The target is an IRS-type PTB domain-containing protein from Asteroidea, possibly just one domain of it.

Target sequence: MGGQQSTNGTDAYKVDIFGDSMRKKFDRGELKVTATHLCFVGAKNNFEWPLGDLKRFGQGKKVFSVELLDHNDILNTREVIFRSKSAQVICEDFREKLAALEESISRPAPETAPMVEAVS

Starting nanobody, numbered sequentially like the target rather than by an antibody scheme: EVQLVESGGGLVQPGGSLRLSCTTSTSLDVFKALGWYRQAPGKQRELVASITSSGNTNYADSMKGRFTISRDNARNTVFLEMNNLTTEDTAVYYCNAKLPFGRRGGKDYWGQGTQVTVSS

The two are predicted to dock like this:
């Protein structure tokens, strides 16, 4: 299982990437989930999305998907879909990276600081 | 451990300018939005400006044309350039960062604030 060790490094996963049509793949290549970005390097295209550009993510049997905050003009979509035998491992790697990020950020002490989270 | 550190506040005359800075210890690419809020004595905190990971900006109506938000990913810093200041701009200004996925503690992150005082 590569998900646990990949928090210190970056595994590459073979994927097909799809844009606005699921009938025909847009490209084929490798997907990496880093601590800060989702990176695709393909035969014809490269994409790099900061984690901050992602609104949601999802998983099917052979599919890992992300919804972008903004429309991607090249893929002509807001929802990017990756087809892979490794889809479940990719999604787990992604969840682990997000959990590590939340752990690294969640330690500010000032619950009574000038701005508390509960501001209406 | 991530903290947001504001600087650049101070005393300025009406019509003057200030530049506020907010530095984080992590890459700005992990946040879906970064921004500035302010709170004057006896008033509710209000949005001043925000910028998304893709560079889209949003300004409160009263700040349009006078304030500019920008980011420098290499320095992990967000700026607020404030021009044509009036006494109505006197407030504590707070840096804010929002994570893209808030399920496990994904709350807003806030700095300690920096005072801006506009007075003759």
């Amino acid at each position: 299982m590569g998900g646990q060790q990949s928090t210190n490094g970056t595994d590459a996963y073979k994927v097909d990437i799809f844009g606005d049509s699921m009938r025909k793949k847009f490209d084929r290549g490798e997907l990496k989930v880093t601590a800060t970005h989702l990176c695709f390097v393909g035969a014809k295209n490269n994409f790099e999305w900061p984690l901050g550009d992602l609104k949601r993510f999802g998983q099917g049997k052979k599919v890992f998907s992300v919804e972008l905050l903004d429309h991607n003009d090249i893929l002509n979509t807001r929802e990017v879909i990756f087809r892979s035998k490794s889809a479940q491992v990719i999604c787990e790697d992604f969840r682990e990276k997000l959990a590590a990020l939340e752990e690294s950020i969640s330690r500010p002490a000032p619950e009574t600081a000038p701005m508390v989270e509960a501001v209406s | 451990e991530v903290q947001l550190v504001e600087s650049g506040g101070g005393l300025v005359q009406p019509g003057g300018s200030l530049r506020l800075s907010c530095t984080t210890s992590t890459s700005l690419d992990v946040f879906k939005a970064l921004g500035w809020y302010r709170q004057a004595p006896g008033k509710q905190r209000e949005l001043v400006a925000s910028i998304t990971s893709s560079g889209n900006t949003n300004y409160a109506d009263s700040m349009k044309g006078r304030f500019t938000i920008s980011r420098d990913n290499a320095r992990n810093t967000v700026f607020l350039e404030m021009n044509n200041l009036t006494t109505e701009d006197t407030a504590v200004y707070y840096c804010n960062a929002k994570l893209p996925f808030g399920r496990r503690g994904g709350k807003d992150y806030w700095g300690q604030g920096t005072q801006v005082t506009v007075s003759s």

All structures and outcomes here come from computed predictions, not from measurements of binding.

## Design 1: position 104

Q: The binder's R104, in CDR3, has no steady target contact. Is it correct to say that R104->S outperforms the starting design?

A: No, predicted performance is on par, though the variant's pose is uncertain. The arginine seems dispensable, but the start remains the working design.

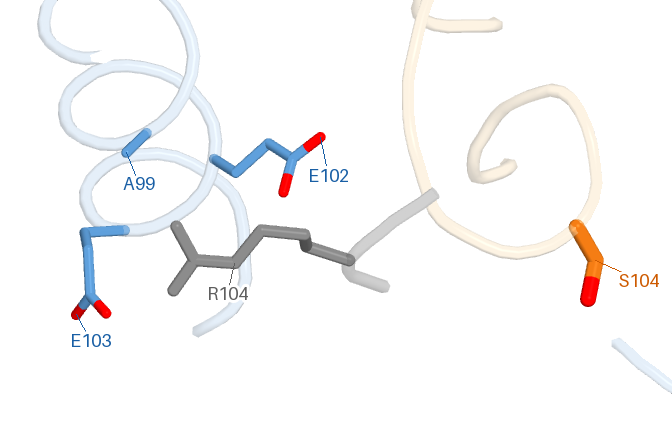
R104->S overlaid on the earlier pose near target E102 and E103, with the old side chain gray, the new one orange and target residues blue. In every panel, a dashed line is a polar contact in that particular model; only those that persist from model to model count as bonds in the text.

## Design 2: positions 54 and 107

Q: S54 in CDR2 hydrogen-bonds to target D70, while K107 in CDR3 has no steady contact. Any binding benefit from S54->R/K107->R?

A: Yes, a predicted benefit, and both are kept. R54 lies against target D53 and D70, forming a salt bridge with D70; the binder's R107 only grazes target E102 and S106. Positive charge plausibly suits the acidic patch, though neither mutation is tested alone.

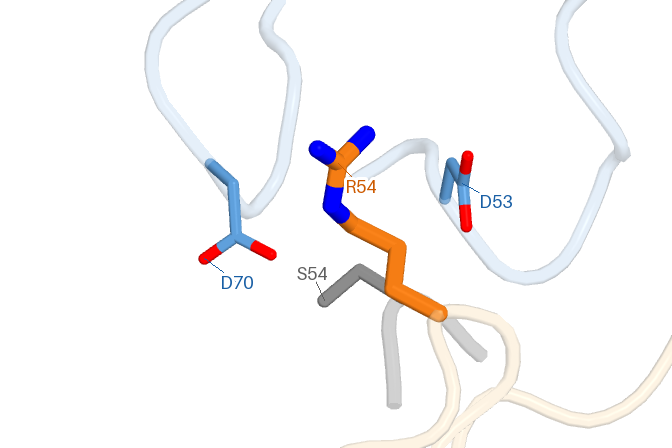
S54->R beside target D53 and D70.

## Design 3: positions 53, 103 and 104

Q: S53 in CDR2 touches target G52 and hydrogen-bonds to D53; CDR3's R103 and R104 have no steady contacts. Is binding gained or reduced with S53->V/R103->P/R104->S?

A: Gained, in the prediction, and all three carry forward. V53 trades the hydrogen bond for packing against target P50, G52 and D53, while the new CDR3 residues stay out of contact. Nonpolar packing or a stiffer loop could be responsible.

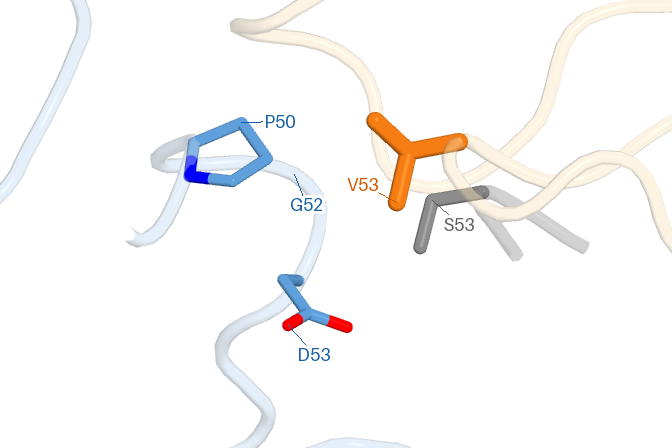
S53->V with target P50, G52 and D53.

## Design 4: position 101

Q: F101 in CDR3 rests against target L54, K55, R56, F57, F94 and L98. Could F101->E cost the binder some grip?

A: No, the predicted grip tightens, making this the working design. The pose shifts: E101 forms backbone hydrogen bonds with target K55 and F57 and lies against R56. The binder's K32 reaches target K55, and its P100 reaches L51. Glutamate probably suits this basic strand, and losing the ring may let the backbones pair.

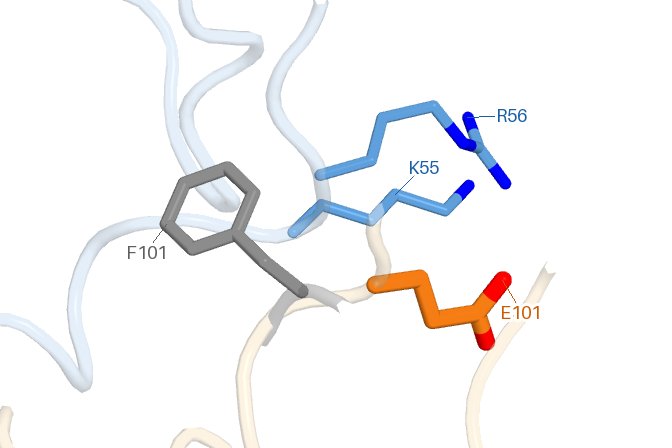
F101->E near target K55 and R56, with the old binder overlaid on the new pose.

## Design 5: positions 99 and 100

Q: In CDR3, L99 contacts target L101 and E102, and P100 contacts L51 and L54. Is it correct to say that L99->R/P100->L outperforms the working design?

A: No, it is predicted to underperform badly, with no reliable pose, and is dropped. Charge beside a leucine or the loss of proline's rigidity could be the cause.

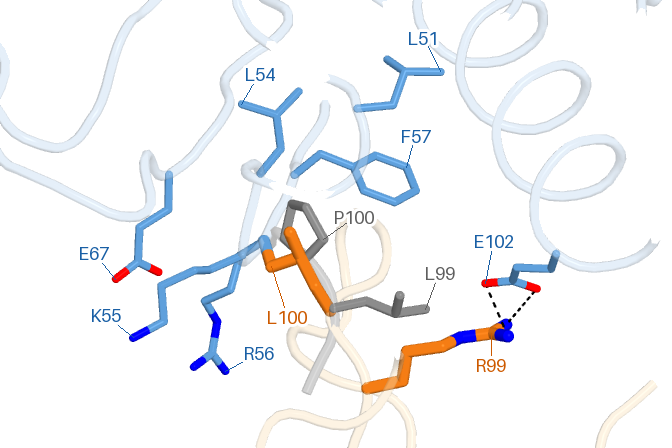
L99->R/P100->L amid target L51, L54, F57 and E102.

## Design 6: positions 27, 30 and 31

Q: In CDR1, S27 grazes target T36, V30 contacts T36, L51 and L101, and F31 rests on I105. Any binding benefit from S27->L/V30->Q/F31->Y?

A: None. The set is a large predicted liability and is discarded. No dependable pose emerges; adding polar groups against nonpolar target residues is one possible cause.

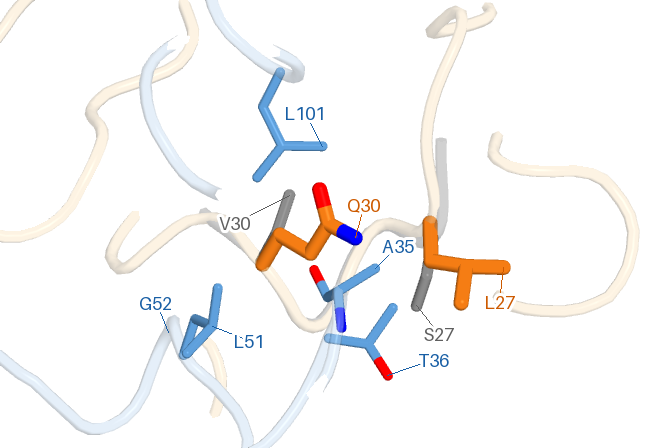
V30->Q and S27->L overlaid on the earlier pose near target T36, L51 and L101.

## Design 7: position 26

Q: T26 in CDR1 only brushes target L101 and S104. Is binding gained or reduced with T26->W?

A: Sharply reduced, by prediction, so threonine stays. The pose becomes uncertain, perhaps because tryptophan is too bulky to fit beside the target helix.

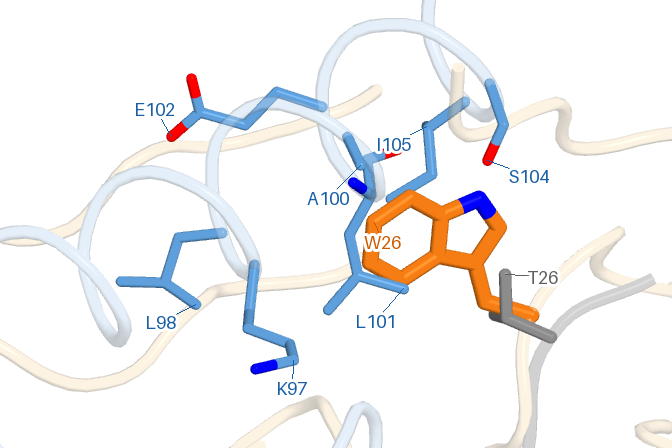
T26->W overlaid on the earlier pose near target L101, S104 and I105.

## Design 8: positions 27, 32 and 99

Q: S27 grazes target T36, CDR1's K32 touches G52 and K55 and hydrogen-bonds to the K55 backbone, and L99 contacts L101 and E102. Could S27->D/K32->R/L99->H cost some grip?

A: Yes, the predicted grip loosens greatly, and none is kept. With no trustworthy pose, the cause is unclear, although this is another setback involving a more polar replacement for L99.

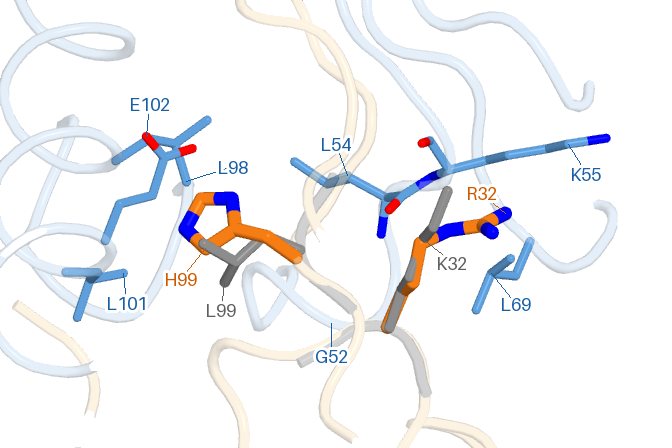
K32->R and L99->H overlaid on the earlier pose near target K55, L101 and E102.

## Design 9: positions 29 and 31

Q: D29 in CDR1 makes a backbone hydrogen bond with target G52, and F31 rests on I105. Is it correct to say that D29->E/F31->Q outperforms the working design?

A: No, it is predicted to fall far behind and is set aside. In a shifted pose, E29 keeps the bond and touches target P50, but Q31 merely skims G52 and I105, and P100 leaves target L51. Lost hydrophobic packing is a plausible, unisolated cause.

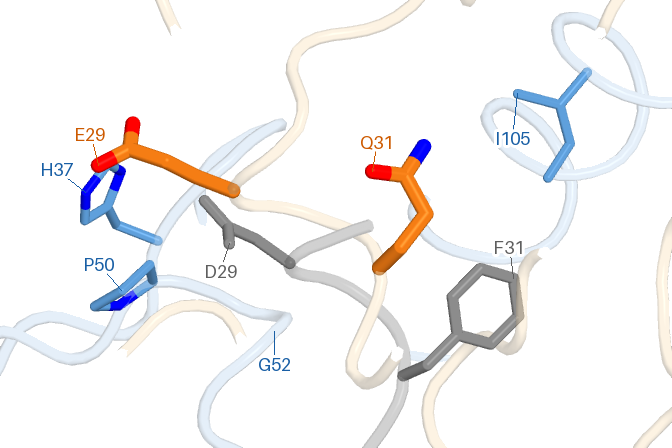
D29->E/F31->Q near target H37, P50, G52 and I105.

## Design 10: position 32

Q: K32 lies against target G52 and K55, hydrogen-bonding to the latter's backbone. Any binding benefit from K32->R alone?

A: Yes, a predicted benefit, and it joins the working design. R32 keeps the packing without the hydrogen bond. Elsewhere, V2 gains contact with target S104 and P100 with L98, while E101 loses its packing against R56. The binder may sit better overall, and design 8's loss probably involved its other mutations.

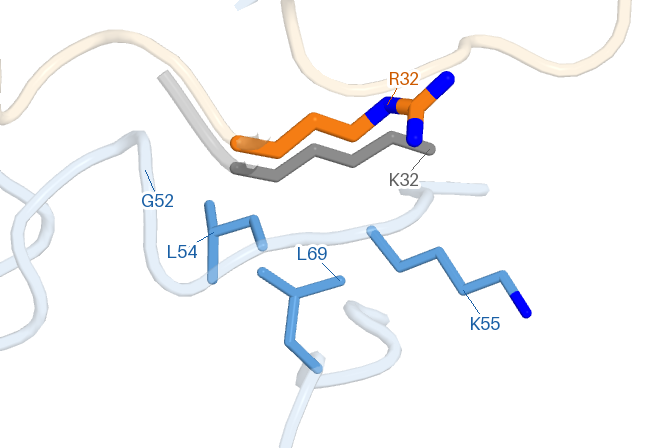
K32->R with target G52, K55 and L69.

## Design 11: position 101

Q: E101 pairs its backbone with target K55 and F57. Is binding gained or reduced with E101->F?

A: Reduced, in the model, so glutamate stays. The ring returns to target L54, F57, F94 and L98, but the pose shifts and the backbone bonds vanish. R32 also leaves target G52 and K55. The hydrophobic contacts apparently do not repay these losses.

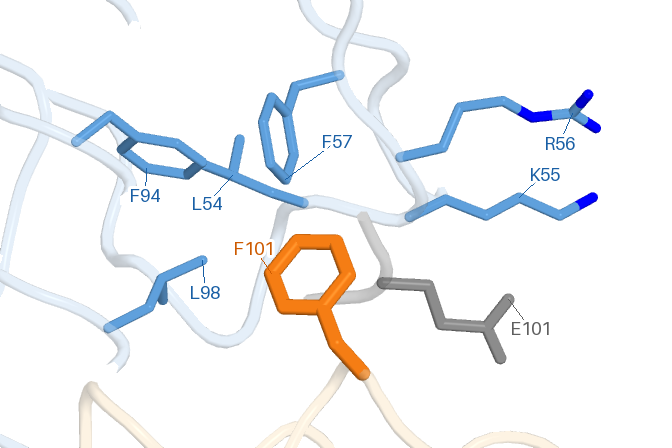
E101->F among target L54, F57, F94 and L98.

## Design 12: position 98

Q: The binder's K98, in CDR3, has no steady target contact. Could K98->S cost some grip?

A: Yes, the predicted grip loosens, so lysine stays. Serine makes no contact either, and V2 loses a backbone hydrogen bond to target S104. The contacts explain little; lysine may support the loop's shape.

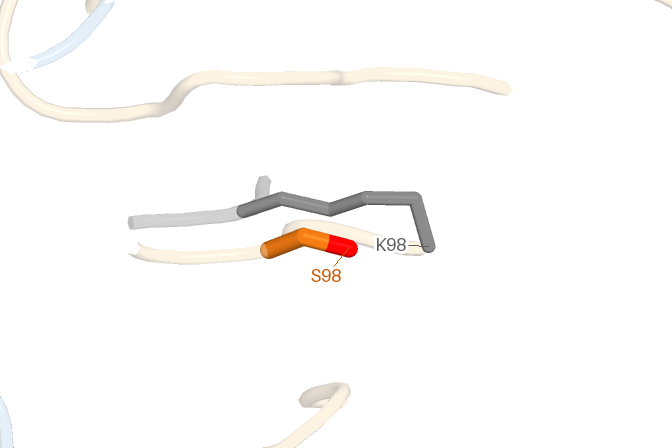
K98->S, with no target residue close enough to show.

## Design 13: positions 29 and 101

Q: D29 touches target P50 and bonds to the G52 backbone; E101 pairs with K55 and F57. Is it correct to say that D29->S/E101->F outperforms the working design?

A: No, it is predicted to do far worse and is dropped. Both positions keep their backbone bonds, but S29 leaves target P50, and P100 loses L51 and L98. Backbone pairing alone seems insufficient; glutamate's charge or the neighbouring packing may matter too.

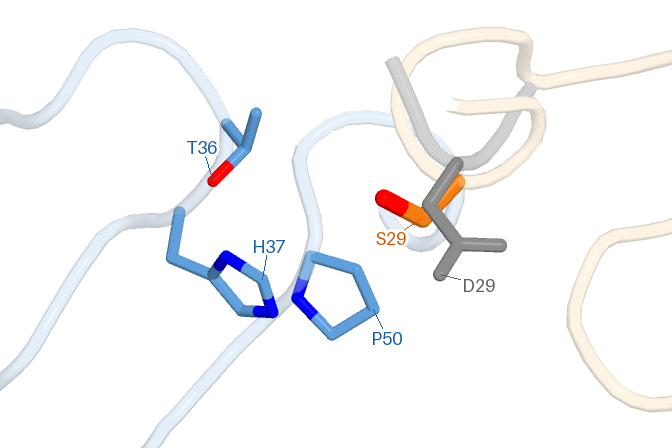
D29->S near target T36, H37 and P50.

## Design 14: positions 33 and 102

Q: A33 in CDR1 has no steady contact, and G102 in CDR3 just brushes target F57. Any binding benefit from A33->S/G102->A?

A: Yes, a predicted benefit, and both carry forward. S33 stays out of contact, while A102 and P103 settle against target F57, and E101 meets R56 again, with a salt bridge. Alanine's methyl group may improve the fit, though its share is not isolated.

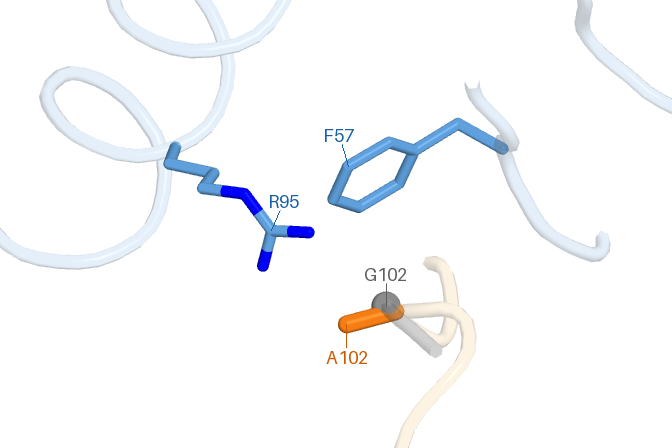
G102->A near target F57 and R95.

## Design 15: position 29

Q: D29 now holds target G52 through a backbone hydrogen bond. Is binding gained or reduced with D29->S alone?

A: Neither; predicted binding is about unchanged, and the working design keeps aspartate. Serine preserves the bond, as expected for a contact made by the backbone.

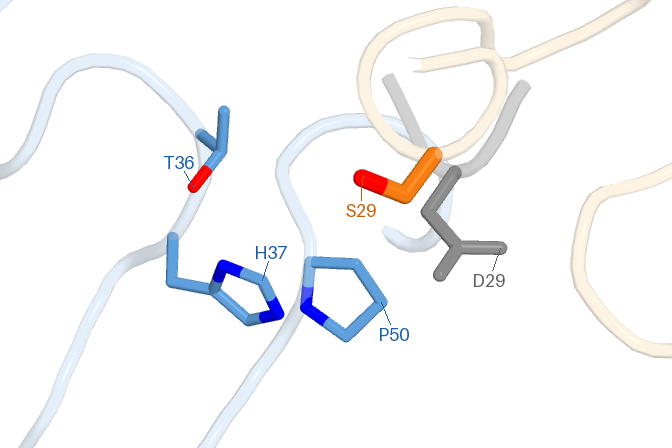
D29->S beside target T36, H37 and P50.

## Design 16: position 101

Q: E101 now combines backbone bonds to target K55 and F57 with the R56 salt bridge. Could E101->F cost some grip?

A: Yes, the predicted grip loosens greatly, and glutamate stays. The ring reaches target F94 and L98 in a shifted pose, but the backbone bonds and salt bridge disappear, as does R32's packing. Having a salt bridge to lose may explain the larger penalty than in design 11.

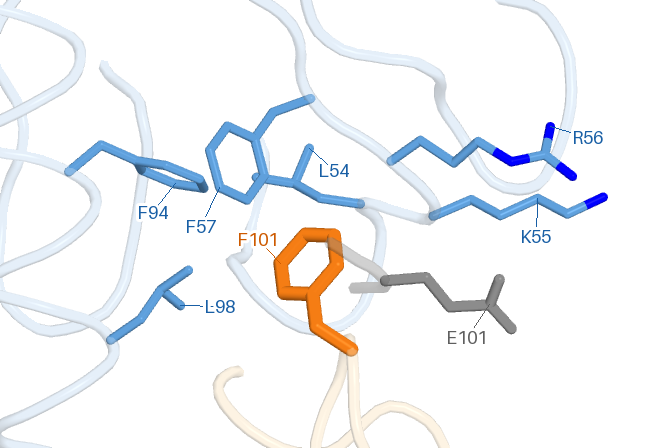
E101->F with target K55, R56, F57, F94 and L98.

## Design 17: positions 29 and 101

Q: D29 bonds to target G52's backbone, and E101 engages K55, R56 and F57. Is it correct to say that D29->S/E101->F outperforms this working design?

A: No, it is predicted to underperform by a wide margin and is discarded. S29 keeps its bond, while F101 again trades polar bonds for packing in a shifted pose. Designs 15 and 16 point to phenylalanine as the cause.

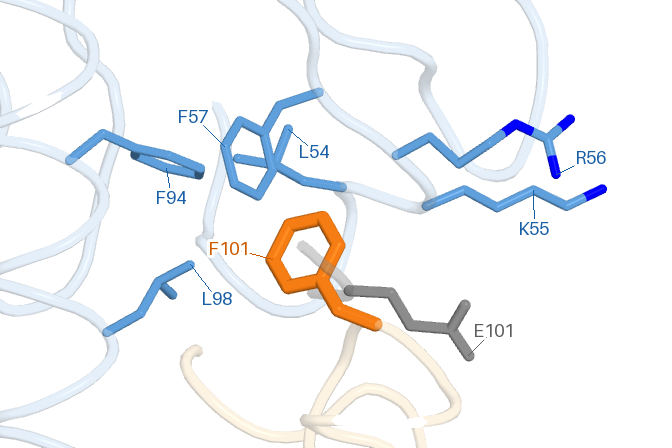
E101->F near target L54, R56, F57 and L98.

## What this target wants

Design 14 is the best overall, with a confidently modelled interface and far better predicted binding than the start. It carries K32->R/A33->S/S53->V/S54->R/F101->E/G102->A/R103->P/R104->S/K107->R.

Final sequence: EVQLVESGGGLVQPGGSLRLSCTTSTSLDVFRSLGWYRQAPGKQRELVASITVRGNTNYADSMKGRFTISRDNARNTVFLEMNNLTTEDTAVYYCNAKLPEAPSGGRDYWGQGTQVTVSS

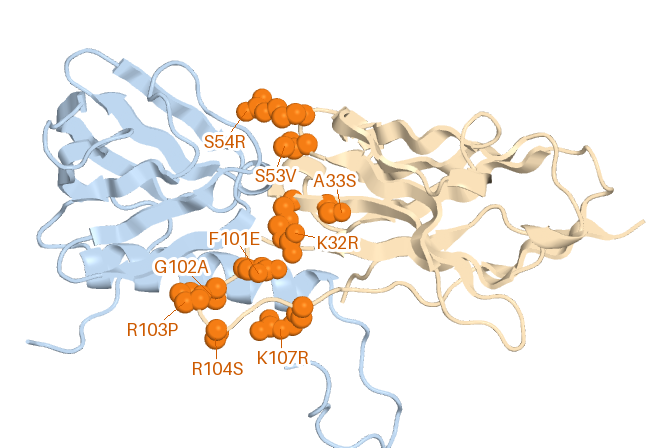
The final complex, with the target pale blue, the binder pale orange and side chains that differ from the start as orange spheres.

The predictions favor a CDR3 that pairs with the target's K55 to F57 strand, with glutamate at binder position 101 facing R56, followed by compact A102 and P103 against target F57. They favor nonpolar V30, F31, L99 and P100 covering target L51, L54, L98, L101 and I105, although the evidence comes from combined mutations.

Arginine is favored at binder position 32, against target G52 and K55. Valine at 53 and arginine at 54 accompany predicted gains near the target's acidic D53 and D70. Position 29 works through its backbone and accepts aspartate or serine.

The predictions argue against phenylalanine at 101 despite its extensive packing, tryptophan at 26, serine in place of K98, and mutation sets that make the binder's hydrophobic contacts more polar.